# Mutating a minibinder against an AraC-family regulator

The target is an AraC-family transcriptional regulator from Methylocella tundrae, possibly just one domain of it: MARNIISLPSMHFAAQFRAATGVRPHEHLVRRRIAKAQIMLETTDVPIAGLALTIGFSSQAHFTVVFKRLSGLAPLRWRQVHCLQL

The starting binder has 63 residues: MRNRPFTAADRIIIGMYLMYRRFYLELKAEPGAEEDPESRRLMAAAERFMARYRRRIERILAA

The site is mostly helical. It includes the target's hydrophobic L8, P9, F13, F17, V23, P25 and L29, polar H12, Q16, T21 and H28, and positively charged R32 and R33. The binder meets it with two helices and the loop between them.

All structures and outcomes here are computed predictions, and none comes from an assay. Each variant is made from and compared with the parent, the best design so far. Mutations are always in the binder, and target residues are labelled as such.

## Variant 1: G15W, Y20L

In helix 1, G15 grazes target P9, while Y20 lies against target F13 and F17 and hydrogen-bonds to target Q16. Predicted binding is greatly reduced, and the complex cannot be modelled reliably. Leucine lacks tyrosine's ring and hydroxyl, a plausible cause, although the bulky tryptophan may also interfere.

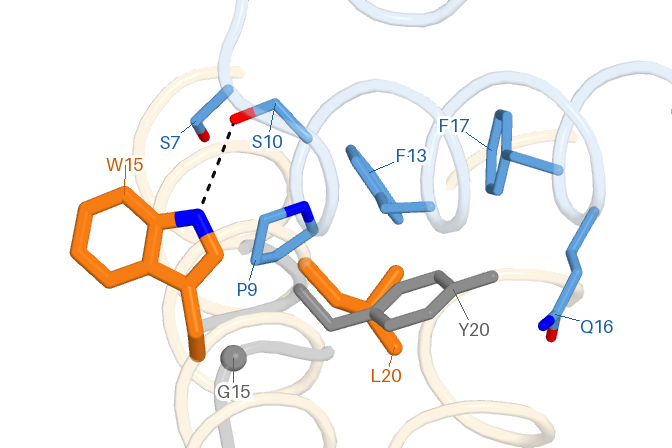
Y20L and G15W near target P9, F13, Q16 and F17, with old side chains gray, new ones orange and target residues blue. Here and below, any dashes link polar atoms that lie close in one sampled model; only those that persist from model to model count as bonds in the text.

## Variant 2: M16R, E30D, L42G, Y53A

M16 covers target P9, H12 and F13, and the loop's E30 forms a salt bridge with target R33. In helix 2, L42 nestles among target F17, T21, V23 and H28, and Y53 hydrogen-bonds to target Q16. Predicted binding drops sharply, leaving no dependable pose. Glycine would both empty the leucine's place and loosen the helix, but any of these mutations could contribute.

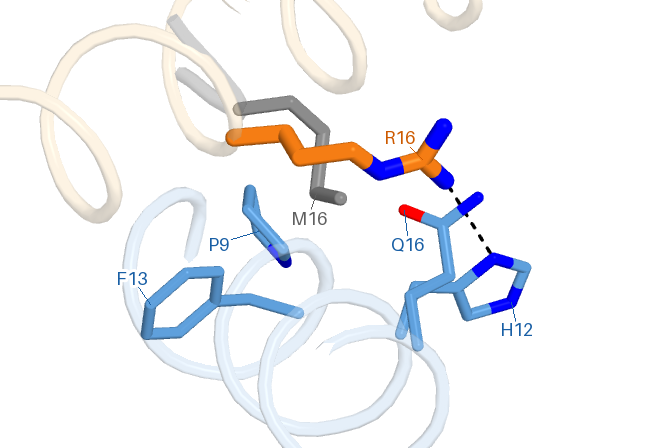
M16R beside target P9, H12, F13 and Q16.

## Variant 3: A33I, E38K, R41N, L42G

A33 brushes target R32, E38 skims target V23 and H28, R41 hydrogen-bonds to the backbone of target T21, and L42 sits against target F17 and its neighbours. The result is a large reduction in predicted binding, with the binder's placement uncertain. L42G is again a suspect, and asparagine may be too short to replace R41.

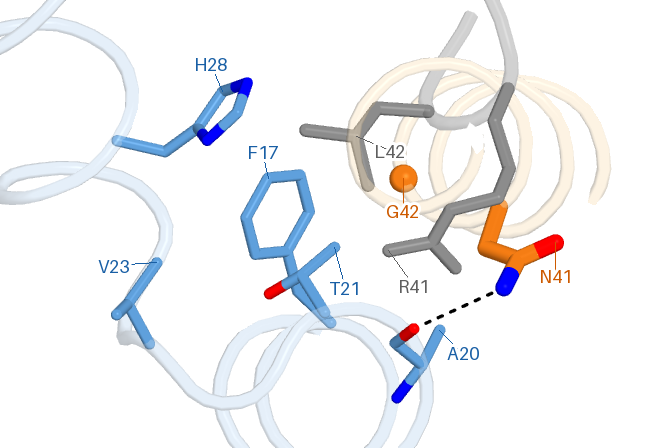
L42G and R41N with target F17, T21, V23 and H28.

## Variant 4: M19R, A33S, E38Q, A45F

M19 rests on target P9, S10 and F13. The others make only light contact: A33 with target R32, E38 with target V23 and H28, and A45 with target F17 and T21. Predicted binding is essentially unchanged, so the parent stays. F45 now meets target F17, A20 and T21, and Q38 meets target H28. However, R19 loses target P9, binder F49 loses target A20, and binder D36 gives up its salt bridge to target R32. Gains and losses may cancel.

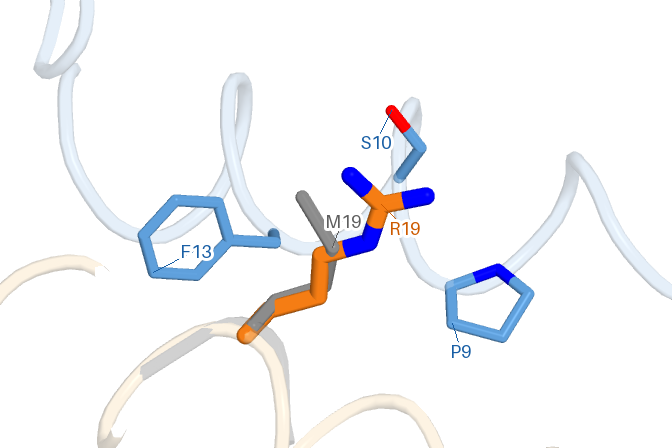
M19R beside target P9, S10 and F13.

## Variant 5: L27F, P31R, R41H, Y53K

L27 leans on target H28 and L29, and the backbone of P31 hydrogen-bonds to target R32. R41 and Y53 bond to target T21 and Q16, respectively. Predicted binding is much reduced, and no trustworthy arrangement emerges. Helix 2 may lose its polar anchors, while P31R brings positive charge toward an already positive patch.

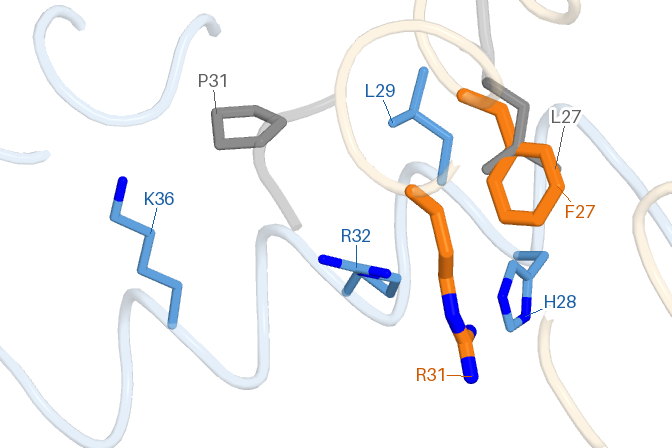
L27F and P31R near target H28, L29, R32 and K36.

## Variant 6: G15N, M16T

G15 is just within reach of target P9, and M16 spans target P9, H12 and F13. Predicted binding is about the same, and neither mutation is kept. T16 retains only target H12, but N15 settles against target P9 and binder Y53 gains a hydrogen bond to target H12. Methionine therefore seems replaceable, at least when neighbours compensate.

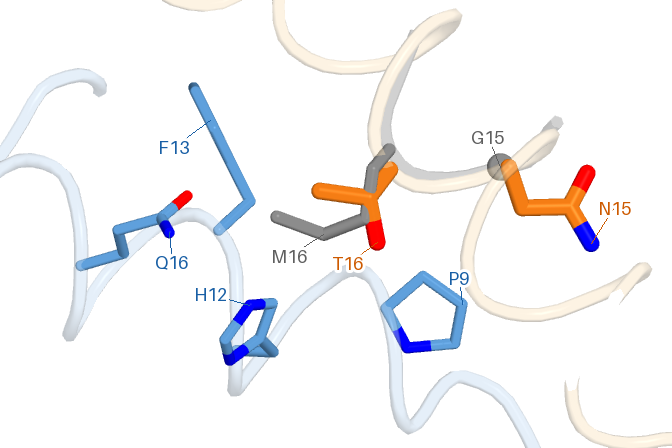
M16T and G15N with target P9, H12, F13 and Q16.

## Variant 7: E26D, L42Q

E26 lies along target L29, and L42 fills the space between target F17, T21, V23 and H28. Here predicted binding is greatly reduced, without a credible model of the complex. Glutamine is close to leucine in size, so its polar amide may be the problem in this largely hydrophobic spot. The shortening at position 26 cannot be excluded.

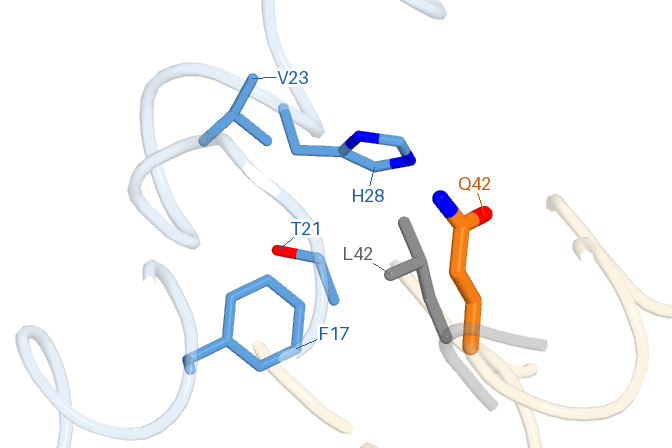
L42Q among target F17, T21, V23 and H28.

## Variant 8: G15L, M16R, E26M, L27F

Along helix 1, G15 grazes target P9, M16 covers target P9, H12 and F13, E26 touches target L29, and L27 touches target H28 and L29. Predicted binding is reduced. L15 reaches target P9 and F13, R16 keeps only target F13, M26 adds target P25, and F27 lies against target F17, P25 and H28. Meanwhile binder Y20 loses target F13 and binder F23 loses target L29, suggesting that the added bulk disturbs the existing aromatic fit.

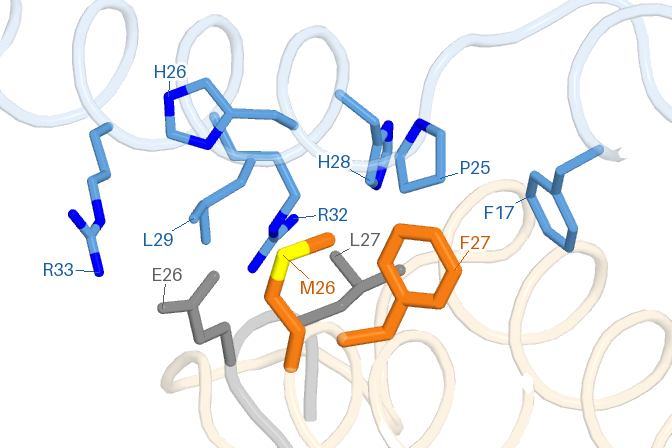
L27F and E26M near target F17, P25, H28 and L29.

## Variant 9: E30N, R52S

E30 pairs with target R33 from the loop, while R52 in helix 2 has no consistent partner on the target. Predicted binding is improved, and this becomes the parent. N30 exchanges the salt bridge for hydrogen bonds to both the backbone and side chain of target R32, although binder S39 loses its bond to that arginine. A short amide seems to fit the loop well. S52 makes no steady contact either, but an indirect contribution remains possible.

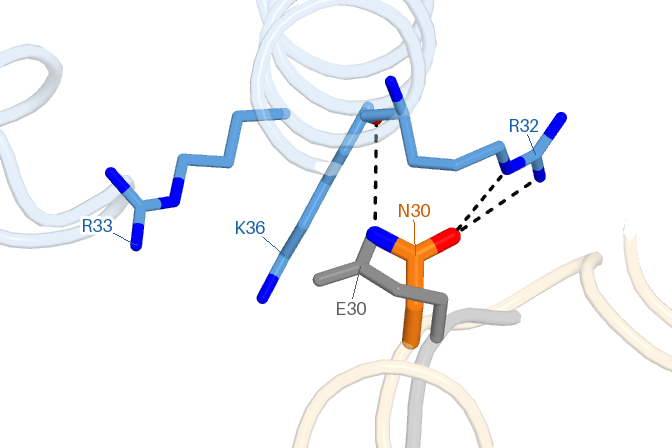
E30N beside target R32, R33 and K36.

## Variant 10: G32D, S39N

The loop's G32 brushes target R32, and S39 hydrogen-bonds to target H28. Relative to the new parent, predicted binding is reduced. D32 finds no lasting partner, and N39 switches to target R32. Binder L27 leaves target H28 and L29, and binder N30 loses its bond to the target backbone. Replacing a flexible glycine may reshape the loop, or the lost histidine bond may matter.

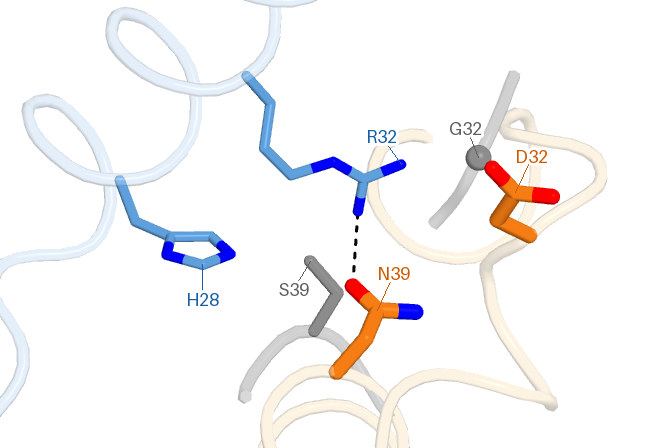
S39N and G32D with target H28 and R32.

## Variant 11: R11L, I12V, L42A, F49D

R11 touches target I5, I12 skims target P9, L42 occupies its place beside target F17, and F49 rests on target Q16 and A20. Predicted binding falls steeply, and the model cannot place the binder with confidence. Alanine favors helices, so the likely cost at 42 is lost packing. F49D also puts a charge where a ring used to sit.

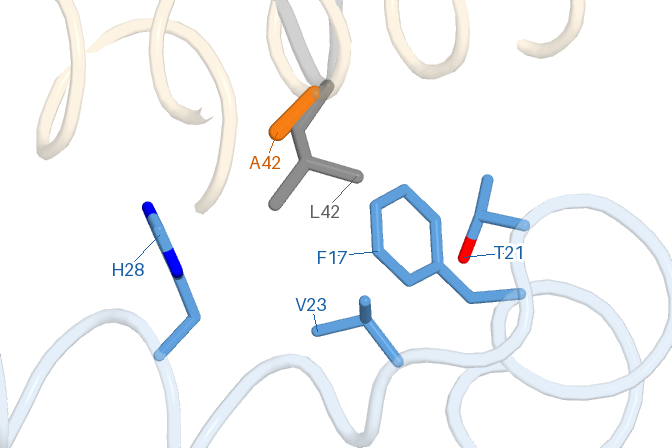
L42A, overlaid on the parent's pose, with target F17, T21, V23 and H28.

## Variant 12: L27F, P31T, A33L, R41Q

In this parent, L27 contacts target H28, L29 and R32, while P31 touches target K36 and bonds through its backbone to target R32. A33 brushes target R32, and R41 bonds to the backbone of target T21. Predicted binding is strongly reduced. F27 and L33 make only glancing contact, T31 and Q41 make nothing steady, and binder N30 loses its hydrogen bonds to target R32. The loop seems to disengage, perhaps because proline helped set its shape.

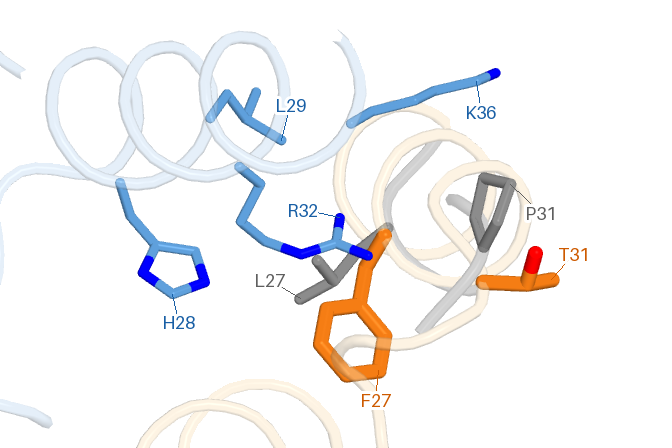
L27F and P31T beside target H28, L29, R32 and K36.

## Variant 13: I12F, F23H, F49V, Y53F

I12 grazes target P9, and F23 sits amid target F13, F17, P25 and L29. F49 lies on target Q16 and A20, and Y53 hydrogen-bonds to target Q16. There is a large loss of predicted binding, and no well-defined complex. Histidine is probably too polar for the surroundings of F23, though helix 2 also loses a ring and a hydroxyl.

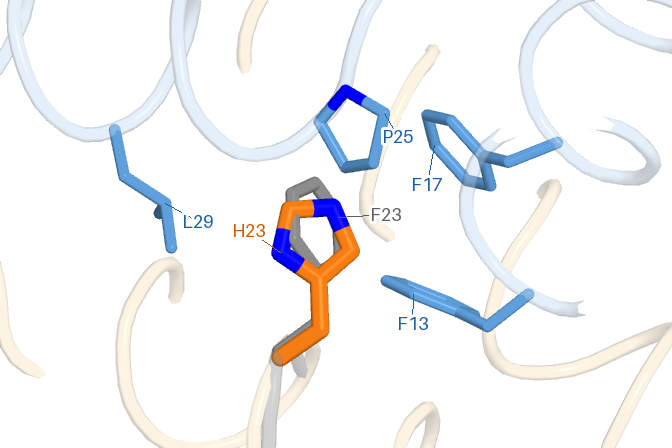
F23H, superposed on the parent's pose, with target F13, F17, P25 and L29.

## Variant 14: M16A, E26K

M16 contacts target P9, H12, F13 and Q16. E26 lies along target L29 and, in this parent, forms a salt bridge with target R33. The pair reduces predicted binding. A16 scarcely reaches target P9 and H12, and K26 keeps target L29 but sets a positive charge near target R33. Repulsion and thinner packing probably outweigh a new hydrogen bond from binder Y53 to target H12.

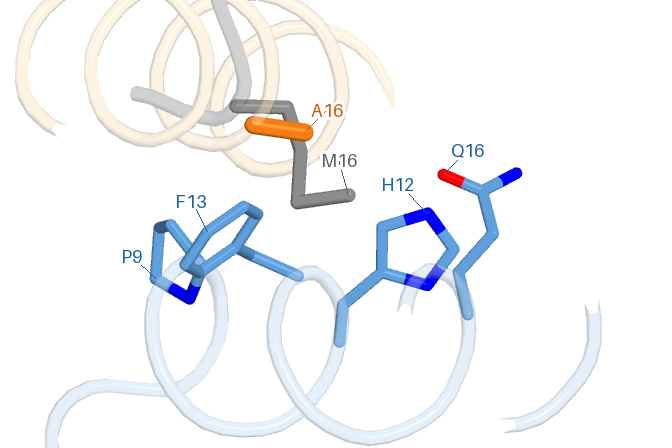
M16A beside target P9, H12, F13 and Q16.

## Variant 15: N30Q, D36Q

Both loop residues hold target R32, N30 by hydrogen bonds to its backbone and side chain, and D36 by a salt bridge. Predicted binding is reduced. Both glutamines still bond to the arginine, but the backbone bond and charge pairing are gone, and binder L27 and S39 lose target H28. Longer, neutral side chains seem a poorer fit here.

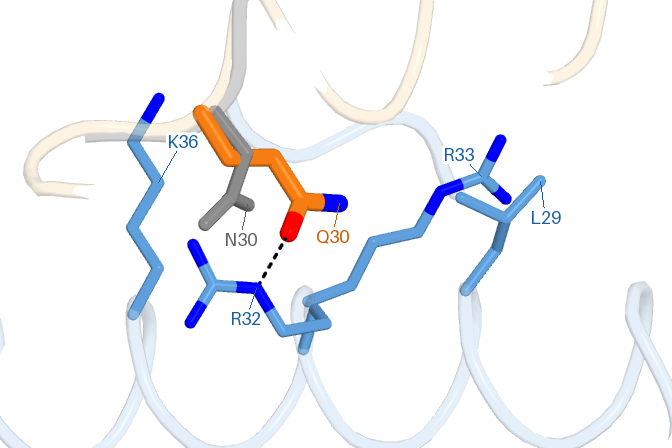
N30Q near target L29, R32, R33 and K36.

## Variant 16: R11W, Y20A, L27R, E38S

R11 touches target I5, and Y20 engages target F13, Q16 and F17. L27 contacts target H28, L29 and R32, and E38 also meets target H28. Predicted binding is far lower, with no reliable docking. Y20A strips a central aromatic and L27R brings a like charge toward target R32, so either could be responsible.

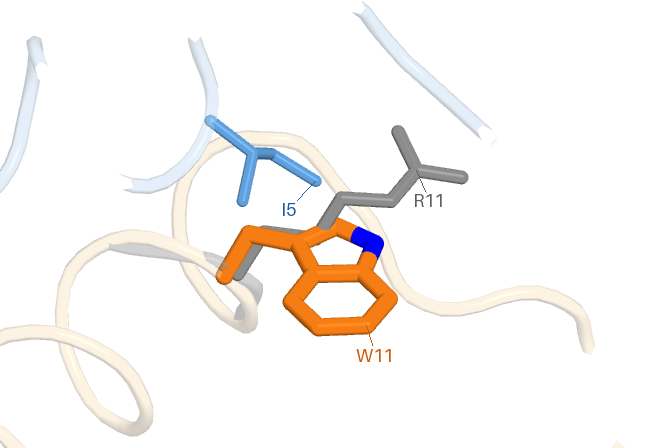
R11W, laid onto the parent's pose, beside target I5.

## Variant 17: I12F, M16V, S39D, E47R

I12 only skims target P9, whereas M16 contacts target P9, H12, F13 and Q16. S39 hydrogen-bonds to target H28, and E47 has no steady target contact. Predicted binding is improved, making this the parent.

F12 spreads over target L8, P9 and H12, the smaller V16 keeps target P9 and H12, and binder Y53 gains a bond to target H12. D39 keeps the bond to target H28 and adds a salt bridge to target R32, although binder N30 loses its bonds there. R47 has no lasting partner. Broader packing and the new charge pair are plausible causes, but neither is isolated. I12F was also in variant 13, so its companions evidently matter.

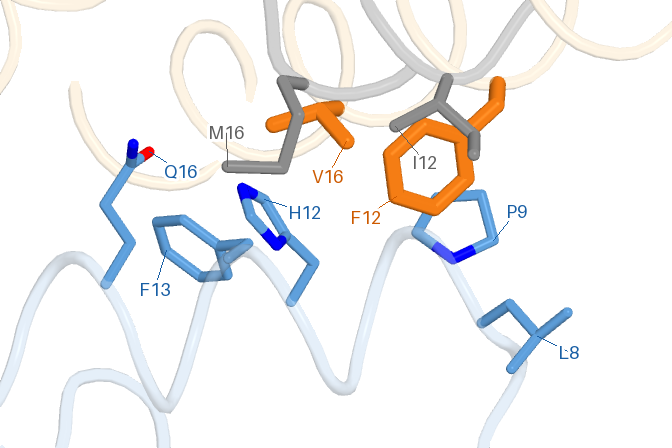
M16V and I12F with target L8, P9, H12, F13 and Q16.

## Variant 18: V16M, E26Q, L42V, F49M

V16 touches target P9 and H12, and E26 touches target L29 while pairing with target R33. L42 contacts target F17, T21, V23 and H28, and F49 covers target Q16 and A20. Predicted binding is greatly reduced. M16 regains target F13, but Q26 loses the salt bridge, V42 falls short of target T21 and V23, and M49 misses target A20. Binder Y53 also loses its bond to target H12. Hydrophobicity alone appears insufficient in helix 2 without the right shape.

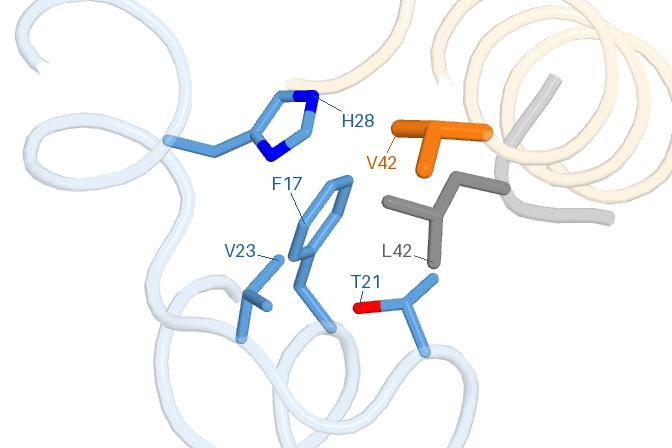
L42V among target F17, T21, V23 and H28.

## Variant 19: Y20N, F23V, A45F, A46T

Y20 and F23 share target F13 and F17, with Y20 also bonding to target Q16 and F23 reaching target P25 and L29. A45 and A46 lightly touch target F17, and A45 also brushes target T21. Predicted binding is sharply reduced, and the pose is unresolved. Since A45F was tolerated in variant 4, losing both aromatics is the likelier cause.

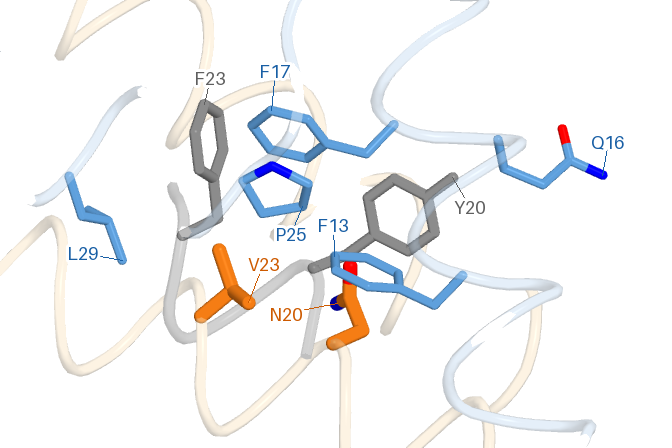
F23V and Y20N with target F13, Q16, F17, P25 and L29.

## The final design

Variant 17 is the best overall, carrying I12F, M16V, E30N, S39D, E47R and R52S. Its predicted binding is greatly improved over the start, and its interface is modelled with confidence.

Its sequence is: MRNRPFTAADRFIIGVYLMYRRFYLELKANPGAEEDPEDRRLMAAARRFMASYRRRIERILAA

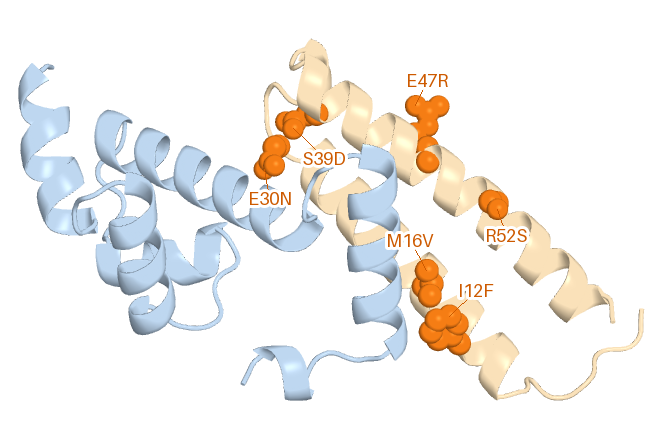
The final complex, with the target pale blue, the binder pale orange and side chains that differ from the start as orange spheres.

## What this target wants

The predictions favor a hydrophobic centre, with binder Y20 and F23 over target F13 and F17, and binder L42 between target F17, T21, V23 and H28. Every variant altering one of these three fares much worse, though always alongside other mutations. Smaller or more polar replacements are best avoided.

Around that centre, the models favor keeping binder L27 against target H28 and L29, F49 over target Q16 and A20, Y53 bonding to target H12 and Q16, and R41 reaching the target's T21 backbone. Near target L8, P9 and H12 there is more freedom, and the best design pairs an aromatic at binder position 12 with a compact valine at 16.

Toward the target's arginines, the predictions favor acidic side chains, with binder D36 and D39 facing target R32 and binder E26 facing target R33. Position 30 is the exception, where the best design has a neutral asparagine. Variants that add positive charge at binder 26, 27 or 31, or replace the loop's P31 or G32, all lose predicted binding.